The target is an HTH merR-type domain-containing protein from Acrocarpospora pleiomorpha, or possibly one domain of it.

Target sequence: MSGAAEVVGWTIEEAAALLDPPMTAEEIRALVLVFALHPTGHRRGGRGRPAPTYDQAELLRAHAAAVTIRAGHPLVPAPRIDPIS

Starting minibinder sequence: QGFSPKAIIALKRVFLALANGNYEEALEALKEFLKEEDEEAYEEIVEEMKEYREIFSKDRSGMKRFLKKIAKKSKKNPELEKILKFFISLLQ

Folding the sequences together gives this model.
């Protein structure tokens, strides 16, 4: 069995560097709080303390929602009384 | 850190409502969030919400104005103020 460790998630710093359009680590930290994301692991290394990692798919969804808010284009158009009709 | 589970659920509702352009839902979810996390601020703003509901729930500008008002009233809660400022920055 290939038992090589796979990096399943991102640290906040990795997400800040890898997401496009970019967001600051502080903004990613706010998304983690808002979406109540729980760490799925930690980044092991020989330098410093292990950093928590978060599920990449959840970070991508939270980021997409933030980008949508910034753009001002709703994900799903709300029904409205059409002034033309 | 330190928000109740109910408040975090409401906060996520705010965020997703904003992403859907549903400012009426966002306003309602913000009301629930404030009631959970800062009842004093909620009591101070609730009558203004009733009077100016259409303005605050109409568009991005109205929602940003509302968020600024509650951020000003939440100075005693720096974690709350920080989250509200994050939403304001998204709505530029």
């Amino acid at each position: 069995m290939s038992g090589a460790a796979e990096v399943v998630g991102w640290t906040i710093e990795e997400a800040a560097a890898l997401l496009d359009p970019p967001m600051t680590a502080e903004e990613i930290r706010a998304l983690v709080l808002v979406f109540a994301l729980h760490p799925t692991g930690h980044r092991r290394g020989g330098r410093g303390r292990p950093a928590p990692t978060y599920d990449q798919a959840e970070l991508l969804r939270a980021h997409a929602a933030a980008v949508t808010i910034r753009a001002g284009h709703p994900l799903v158009p709300a029904p409205r009384i059409d002034p033309i009709s | 850190q330190g928000f109740s589970p109910k408040a975090i659920i409401a906060l996520k509702r705010v965020f997703l409502a904003l992403a859907n352009g549903n400012y009426e839902e966002a306003l309602e979810a913000l009301k629930e969030f404030l009631k959970e996390e800062d009842e004093e601020a909620y009591e101070e703003i609730v009558e203004e919400m009733k009077e100016y509901r259409e303005i605050f729930s109409k568009d991005r500008s109205g929602m940003k104005r509302f968020l600024k008002k509650i951020a000003k009233k939440s100075k005693k809660n720096p974690e709350l103020e920080k989250i509200l400022k994050f939403f304001i920055s998204l709505l530029q």

All structures and effects on binding described here are computed predictions, not measurements.

When you put F3E, L11V and K12Y into the starting binder, predicted affinity for the target falls sharply. Binder F3, in a loop, normally rests against target L33, while L11 and K12 in helix 1 meet target V34 and F35. The variant cannot be placed reliably on the target. A charged glutamate beside a leucine is a plausible problem, but the three effects cannot be separated. The starting design remains the template.

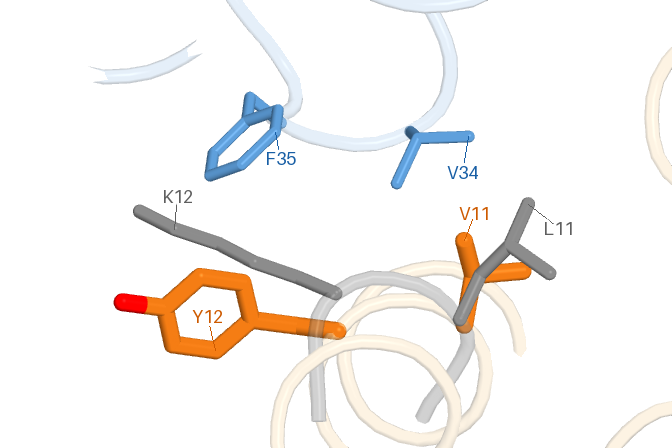
Binder replacements K12Y and L11V near target V34 and F35, with old side chains in gray, new ones in orange and target residues in blue. In every panel, a dashed line is a polar contact in that particular model; the text goes by what most predictions agree on, which may be fewer bonds.

Swapping in I8Q is predicted to leave the design a stronger binder. The isoleucine in helix 1 only grazes target L33, V34 and A36. Glutamine hydrogen-bonds to the backbone of target L33 and V34 and lies against A36. Its amide probably helps by pairing with backbone groups that a hydrocarbon side chain cannot satisfy. I8Q joins the template.

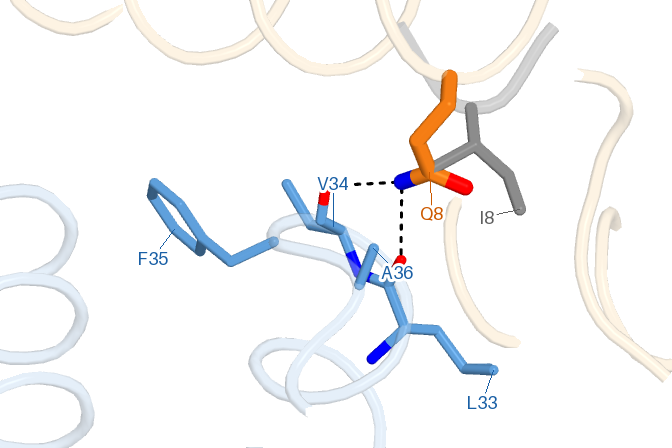
Binder replacement I8Q with target L33, V34, F35 and A36.

Following F15M, F86Y and F87N, computed affinity decreases relative to the template. Binder F15 in helix 1 spans target L31, V34, F35, A65, A66 and I69, whereas methionine here reaches only V34 and F35. In helix 5, Y86 keeps target E27, A30 and L31 but loses M23, and N87 gives up the phenylalanine's contact with target V34. Binder Q8 also loses both backbone hydrogen bonds. The loss cannot be assigned to one replacement, and none is kept.

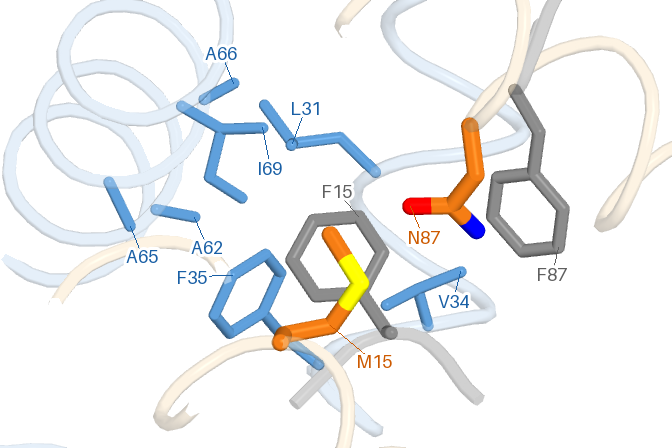
Binder replacements F15M and F87N with target L31, V34, F35, A62, A65, A66 and I69.

The binder with R60V is predicted to underperform the template. From helix 4, R60 hydrogen-bonds to the backbone of target I69 and R70. Valine is short, has no side-chain donor and makes no lasting contact, so the lost bonds are the likely cause. R60 stays.

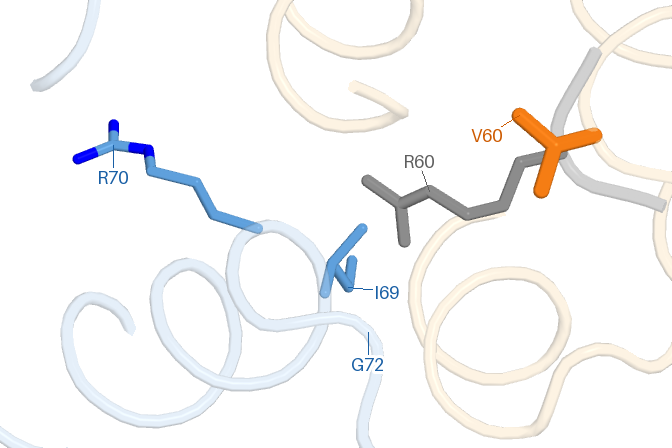
Binder replacement R60V with target I69, R70 and G72.

After I83V, S89P and L91V, modelled affinity stands far below that of the template. All three sit in binder helix 5, where I83 covers target L33 and V34, S89 brushes target E27, and L91 meets target I69. No dependable bound arrangement emerges for the variant. Proline may disrupt the helix while the valines shorten two hydrophobic contacts, though neither effect is isolated. The template is unchanged.

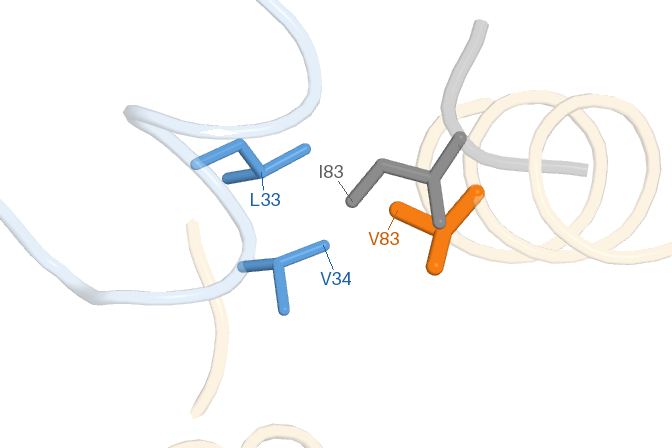
Binder replacement I83V with target L33 and V34.

When you put Q8D, A19M and F86Y into the binder, predicted affinity drops steeply. In the template, Q8 bonds to the target backbone, A19 in helix 1 sits against target I69, and F86 contacts target M23, E27, A30 and L31. The variant's position on the target is uncertain, so its contacts cannot be read. Aspartate lacks glutamine's donor group, methionine needs more room than alanine, and tyrosine adds a hydroxyl; any of these could contribute. All three are discarded.

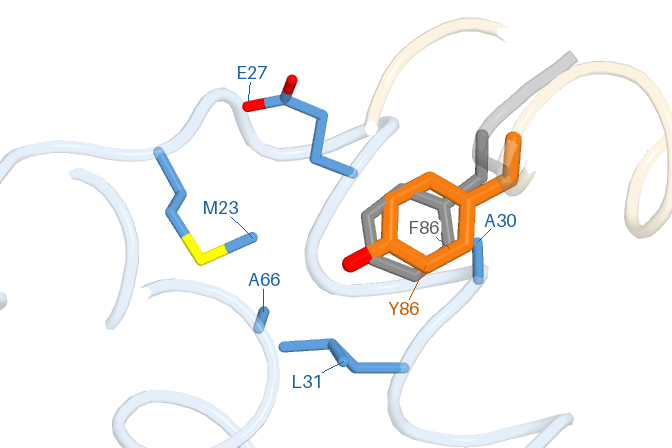
Binder replacement F86Y with target M23, E27, A30, L31 and A66.

Swapping in S89K is expected to make the design a stronger binder. The serine in helix 5 hardly reaches target E27. The longer lysine lies along that glutamate and forms a salt bridge with it, a charge pairing that probably explains the gain. S89K is carried forward.

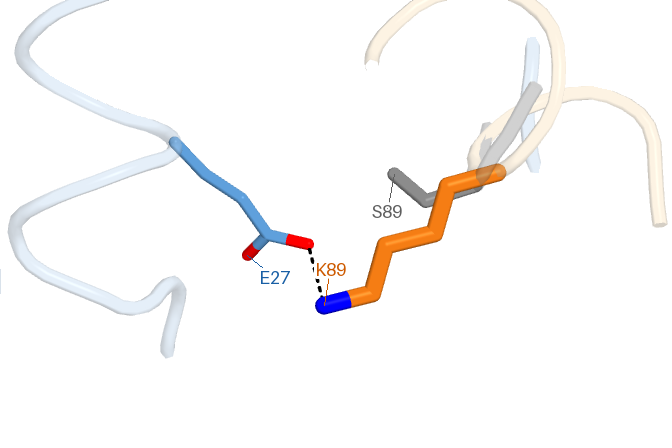
Binder replacement S89K with target E27.

Following I83A, computed affinity decreases greatly compared with the template. Binder I83 fits against target L33 and V34, which alanine only skims. Elsewhere, binder Q8 loses both backbone hydrogen bonds and A19 loses target I69. This suggests that the isoleucine's bulk helps seat helix 1 as well as its own helix. I83 is retained.

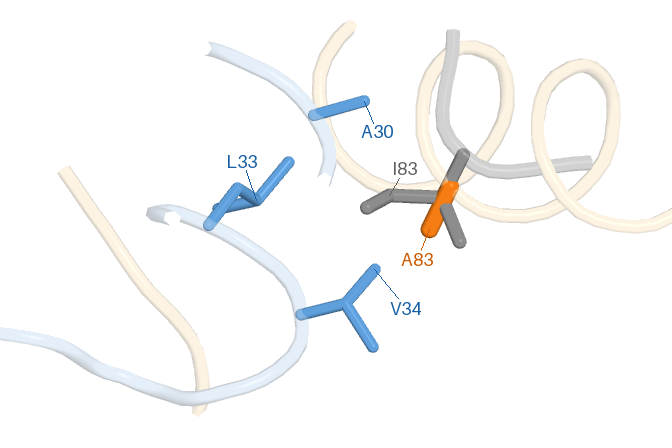
Binder replacement I83A with target A30, L33 and V34.

The binder with F3V is predicted to bind less well than the template. The ring of F3 leans on target L33 from the binder's N-terminal loop, but valine makes only glancing contact, and binder I83 also loses target V34. Hydrophobic character alone seems insufficient here without the size to reach the leucine. F3 stays.

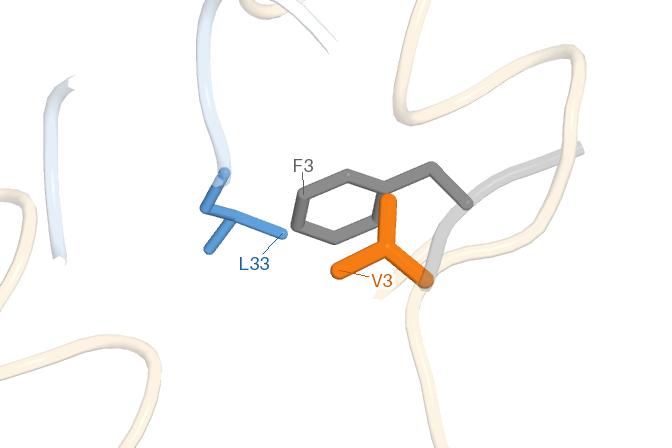
Binder replacement F3V with target L33.

After A7G and F15M, both in helix 1, modelled affinity stands above that of the template. Neither alanine nor glycine at binder position 7 holds a contact with the target. M15 gives up target L31 but keeps V34, F35, A65, A66 and I69, a wider reach than it has alongside F86Y and F87N. A flexible methionine may fit this hydrophobic surface well, but the contacts do not explain the gain, and neither replacement can be credited alone. Both enter the template.

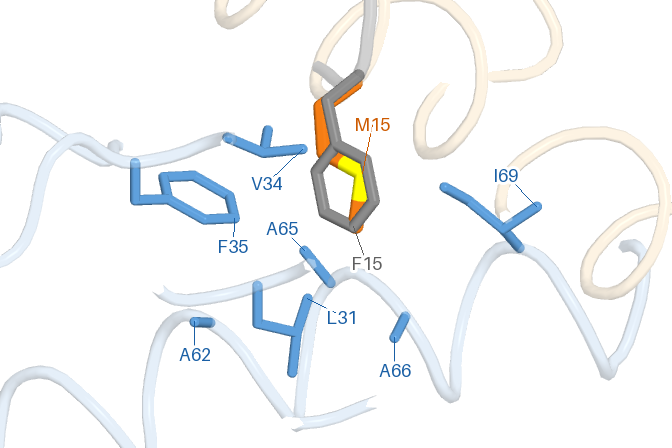
Binder replacement F15M with target L31, V34, F35, A62, A65, A66 and I69.

When you put I83A into this updated template, predicted affinity falls. The isoleucine now contacts target A30 as well as L33 and V34, while alanine just brushes the latter two. Binder K82 gains contact with target L33, but Q8 loses its bond to the L33 backbone and M15 loses target A65 and A66. The penalty is smaller than before, yet the disturbance again spreads to helix 1. I83 is kept.

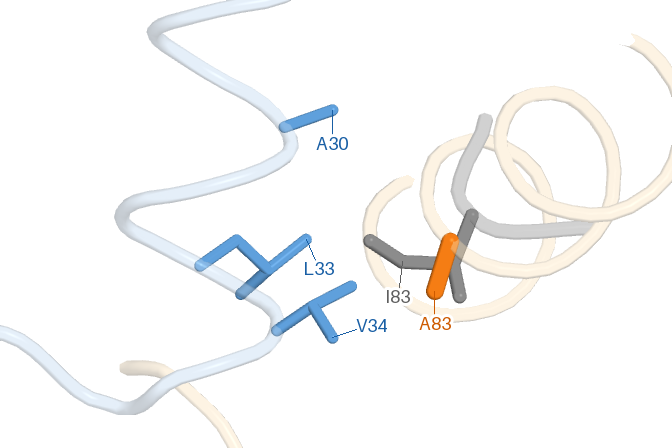
Binder replacement I83A with target A30, L33 and V34.

Swapping in L90R is predicted to leave the design a much weaker binder. L90 in helix 5 nestles against target A66, I69 and R70. Arginine still contacts the last two, and adds a salt bridge to target E27 and a hydrogen bond to the A66 backbone. However, it brings positive charge close to target R70, while binder F3 loses target L33 and A19 loses I69. Repulsion and poorer hydrophobic fit probably outweigh the new polar bonds. L90 stays.

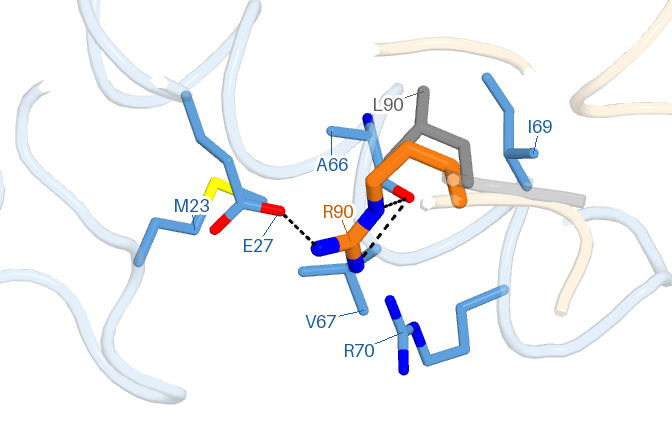
Binder replacement L90R with target M23, E27, A66, V67, I69 and R70.

Following G2S, L11V and E79L, computed affinity increases over the template's. Binder S2 lightly touches target L33, where the loop glycine has no stable contact. V11 preserves the leucine's contact with target V34. In helix 5, L79 settles against target L33, which the glutamate only grazes. Giving that leucine a hydrophobic partner is a plausible source of the gain, although it is not tested alone. All three are carried forward, so L11V is tolerated in this setting.

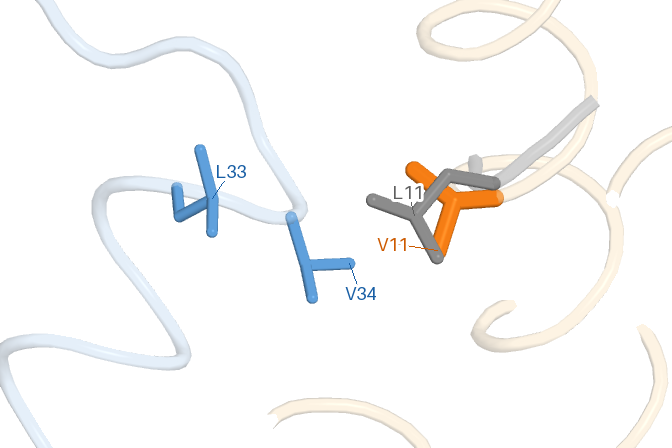
Binder replacement L11V with target L33 and V34.

The binder with F3H, A19G and F86H is predicted to underperform the template by a wide margin. In the template, F3 meets target L33, A19 meets A65 and I69, and F86 meets E27, A30 and L31. The variant has no trustworthy docked structure. The histidines make two hydrophobic contact residues more polar, and glycine removes a methyl group and may loosen helix 1, but their shares are unknown. None is adopted.

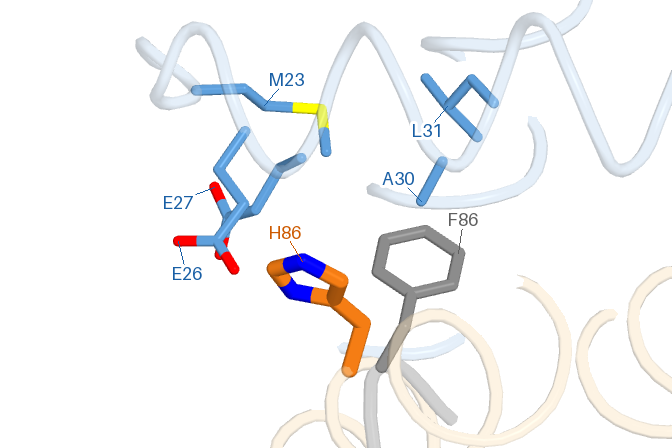
Binder replacement F86H, with the variant laid onto the earlier design's pose, beside target M23, E26, E27, A30 and L31.

After L79V, modelled affinity stands about level with that of the template. The shorter valine has only slight contact with target L33, while binder F87 gains firmer contact with target V34, which may compensate. Close contact from position 79 thus appears dispensable, which cautions against crediting the earlier gain to it alone. The template keeps L79.

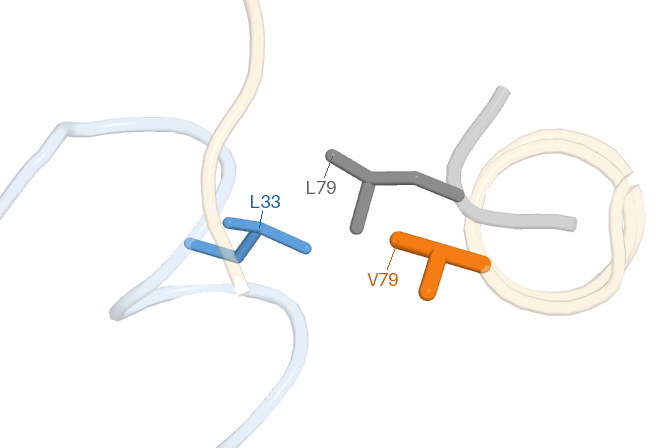
Binder replacement L79V with target L33.

When you put K12R, L79I and F87Q into the binder, predicted affinity falls a long way. R12 keeps the lysine's contact with target F35 and adds a hydrogen bond to its backbone. I79 loses target L33, and Q87 loses the phenylalanine's light touch on target V34. Although binder F86 gains V34, F3 loses L33 and Q8 loses both backbone bonds. Those bonds also vanish in the variant containing F87N, hinting that F87 supports this region, but neither variant isolates it. The template stands.

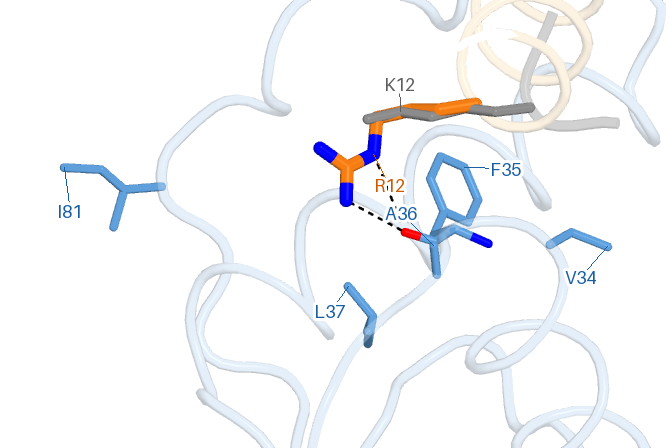
Binder replacement K12R with target V34, F35, A36, L37 and I81.

Swapping in N20T and F86Y is expected to leave the design a far weaker binder. N20 in helix 1 has no persistent target contact, whereas F86 lies against target E27, A30 and L31. The variant cannot be docked with confidence. Every variant containing F86Y fares worse, so the added hydroxyl may suit this site poorly, but it is never tested alone and threonine could disturb helix 1. Neither replacement is kept.

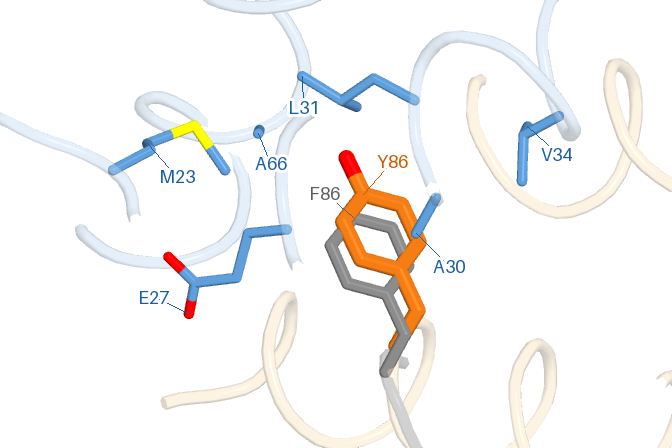
Binder replacement F86Y, with the variant laid onto the earlier design's pose, beside target M23, E27, A30, L31, V34 and A66.

The best design carries G2S, A7G, I8Q, L11V, F15M, E79L and S89K. It has a confidently modelled interface and is predicted to bind far better than the starting design.

Final sequence: QSFSPKGQIAVKRVMLALANGNYEEALEALKEFLKEEDEEAYEEIVEEMKEYREIFSKDRSGMKRFLKKIAKKSKKNPLLEKILKFFIKLLQ

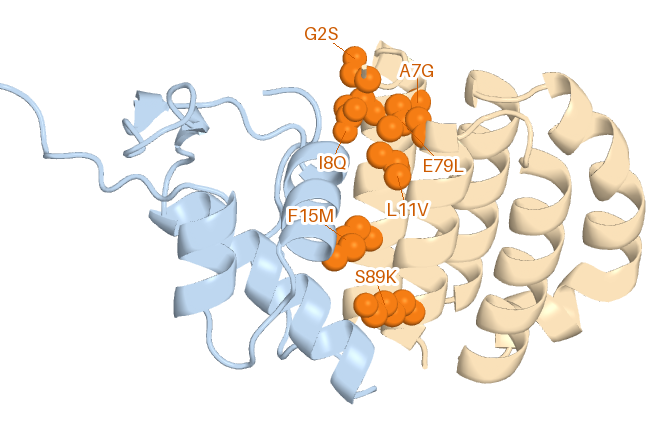
The whole final complex, with the target in pale blue, the binder in pale orange and side chains that differ from the start as orange spheres.

The predictions favor a binder that covers this target's hydrophobic helical surface, mainly with helices 1 and 5. Around target A30, L31, L33 and V34, they favor sizeable nonpolar side chains at binder F3, I83 and, less certainly, F86, with F87 possibly in support. Leucine or valine serves at binder positions 11 and 79. Binder M15 spans target V34, F35, A65, A66 and I69, with K12 and L16 beside F35, and L18, the small A19, L90 and L91 around I69.

Polar groups are favored where they have a specific partner: binder Q8 for the backbone of target L33 and V34, R60 for the backbone of I69 and R70, and K89 for the charge of E27.

The predictions argue against shrinking binder F3 or I83, removing the hydrogen-bond donors of R60, or placing arginine at position 90 beside target R70. On the weaker evidence of combined replacements, they also disfavor more polar residues at positions 3, 86 and 87, and proline within helix 5. A new hydrogen bond or salt bridge appears worthwhile only when the surrounding hydrophobic contacts survive.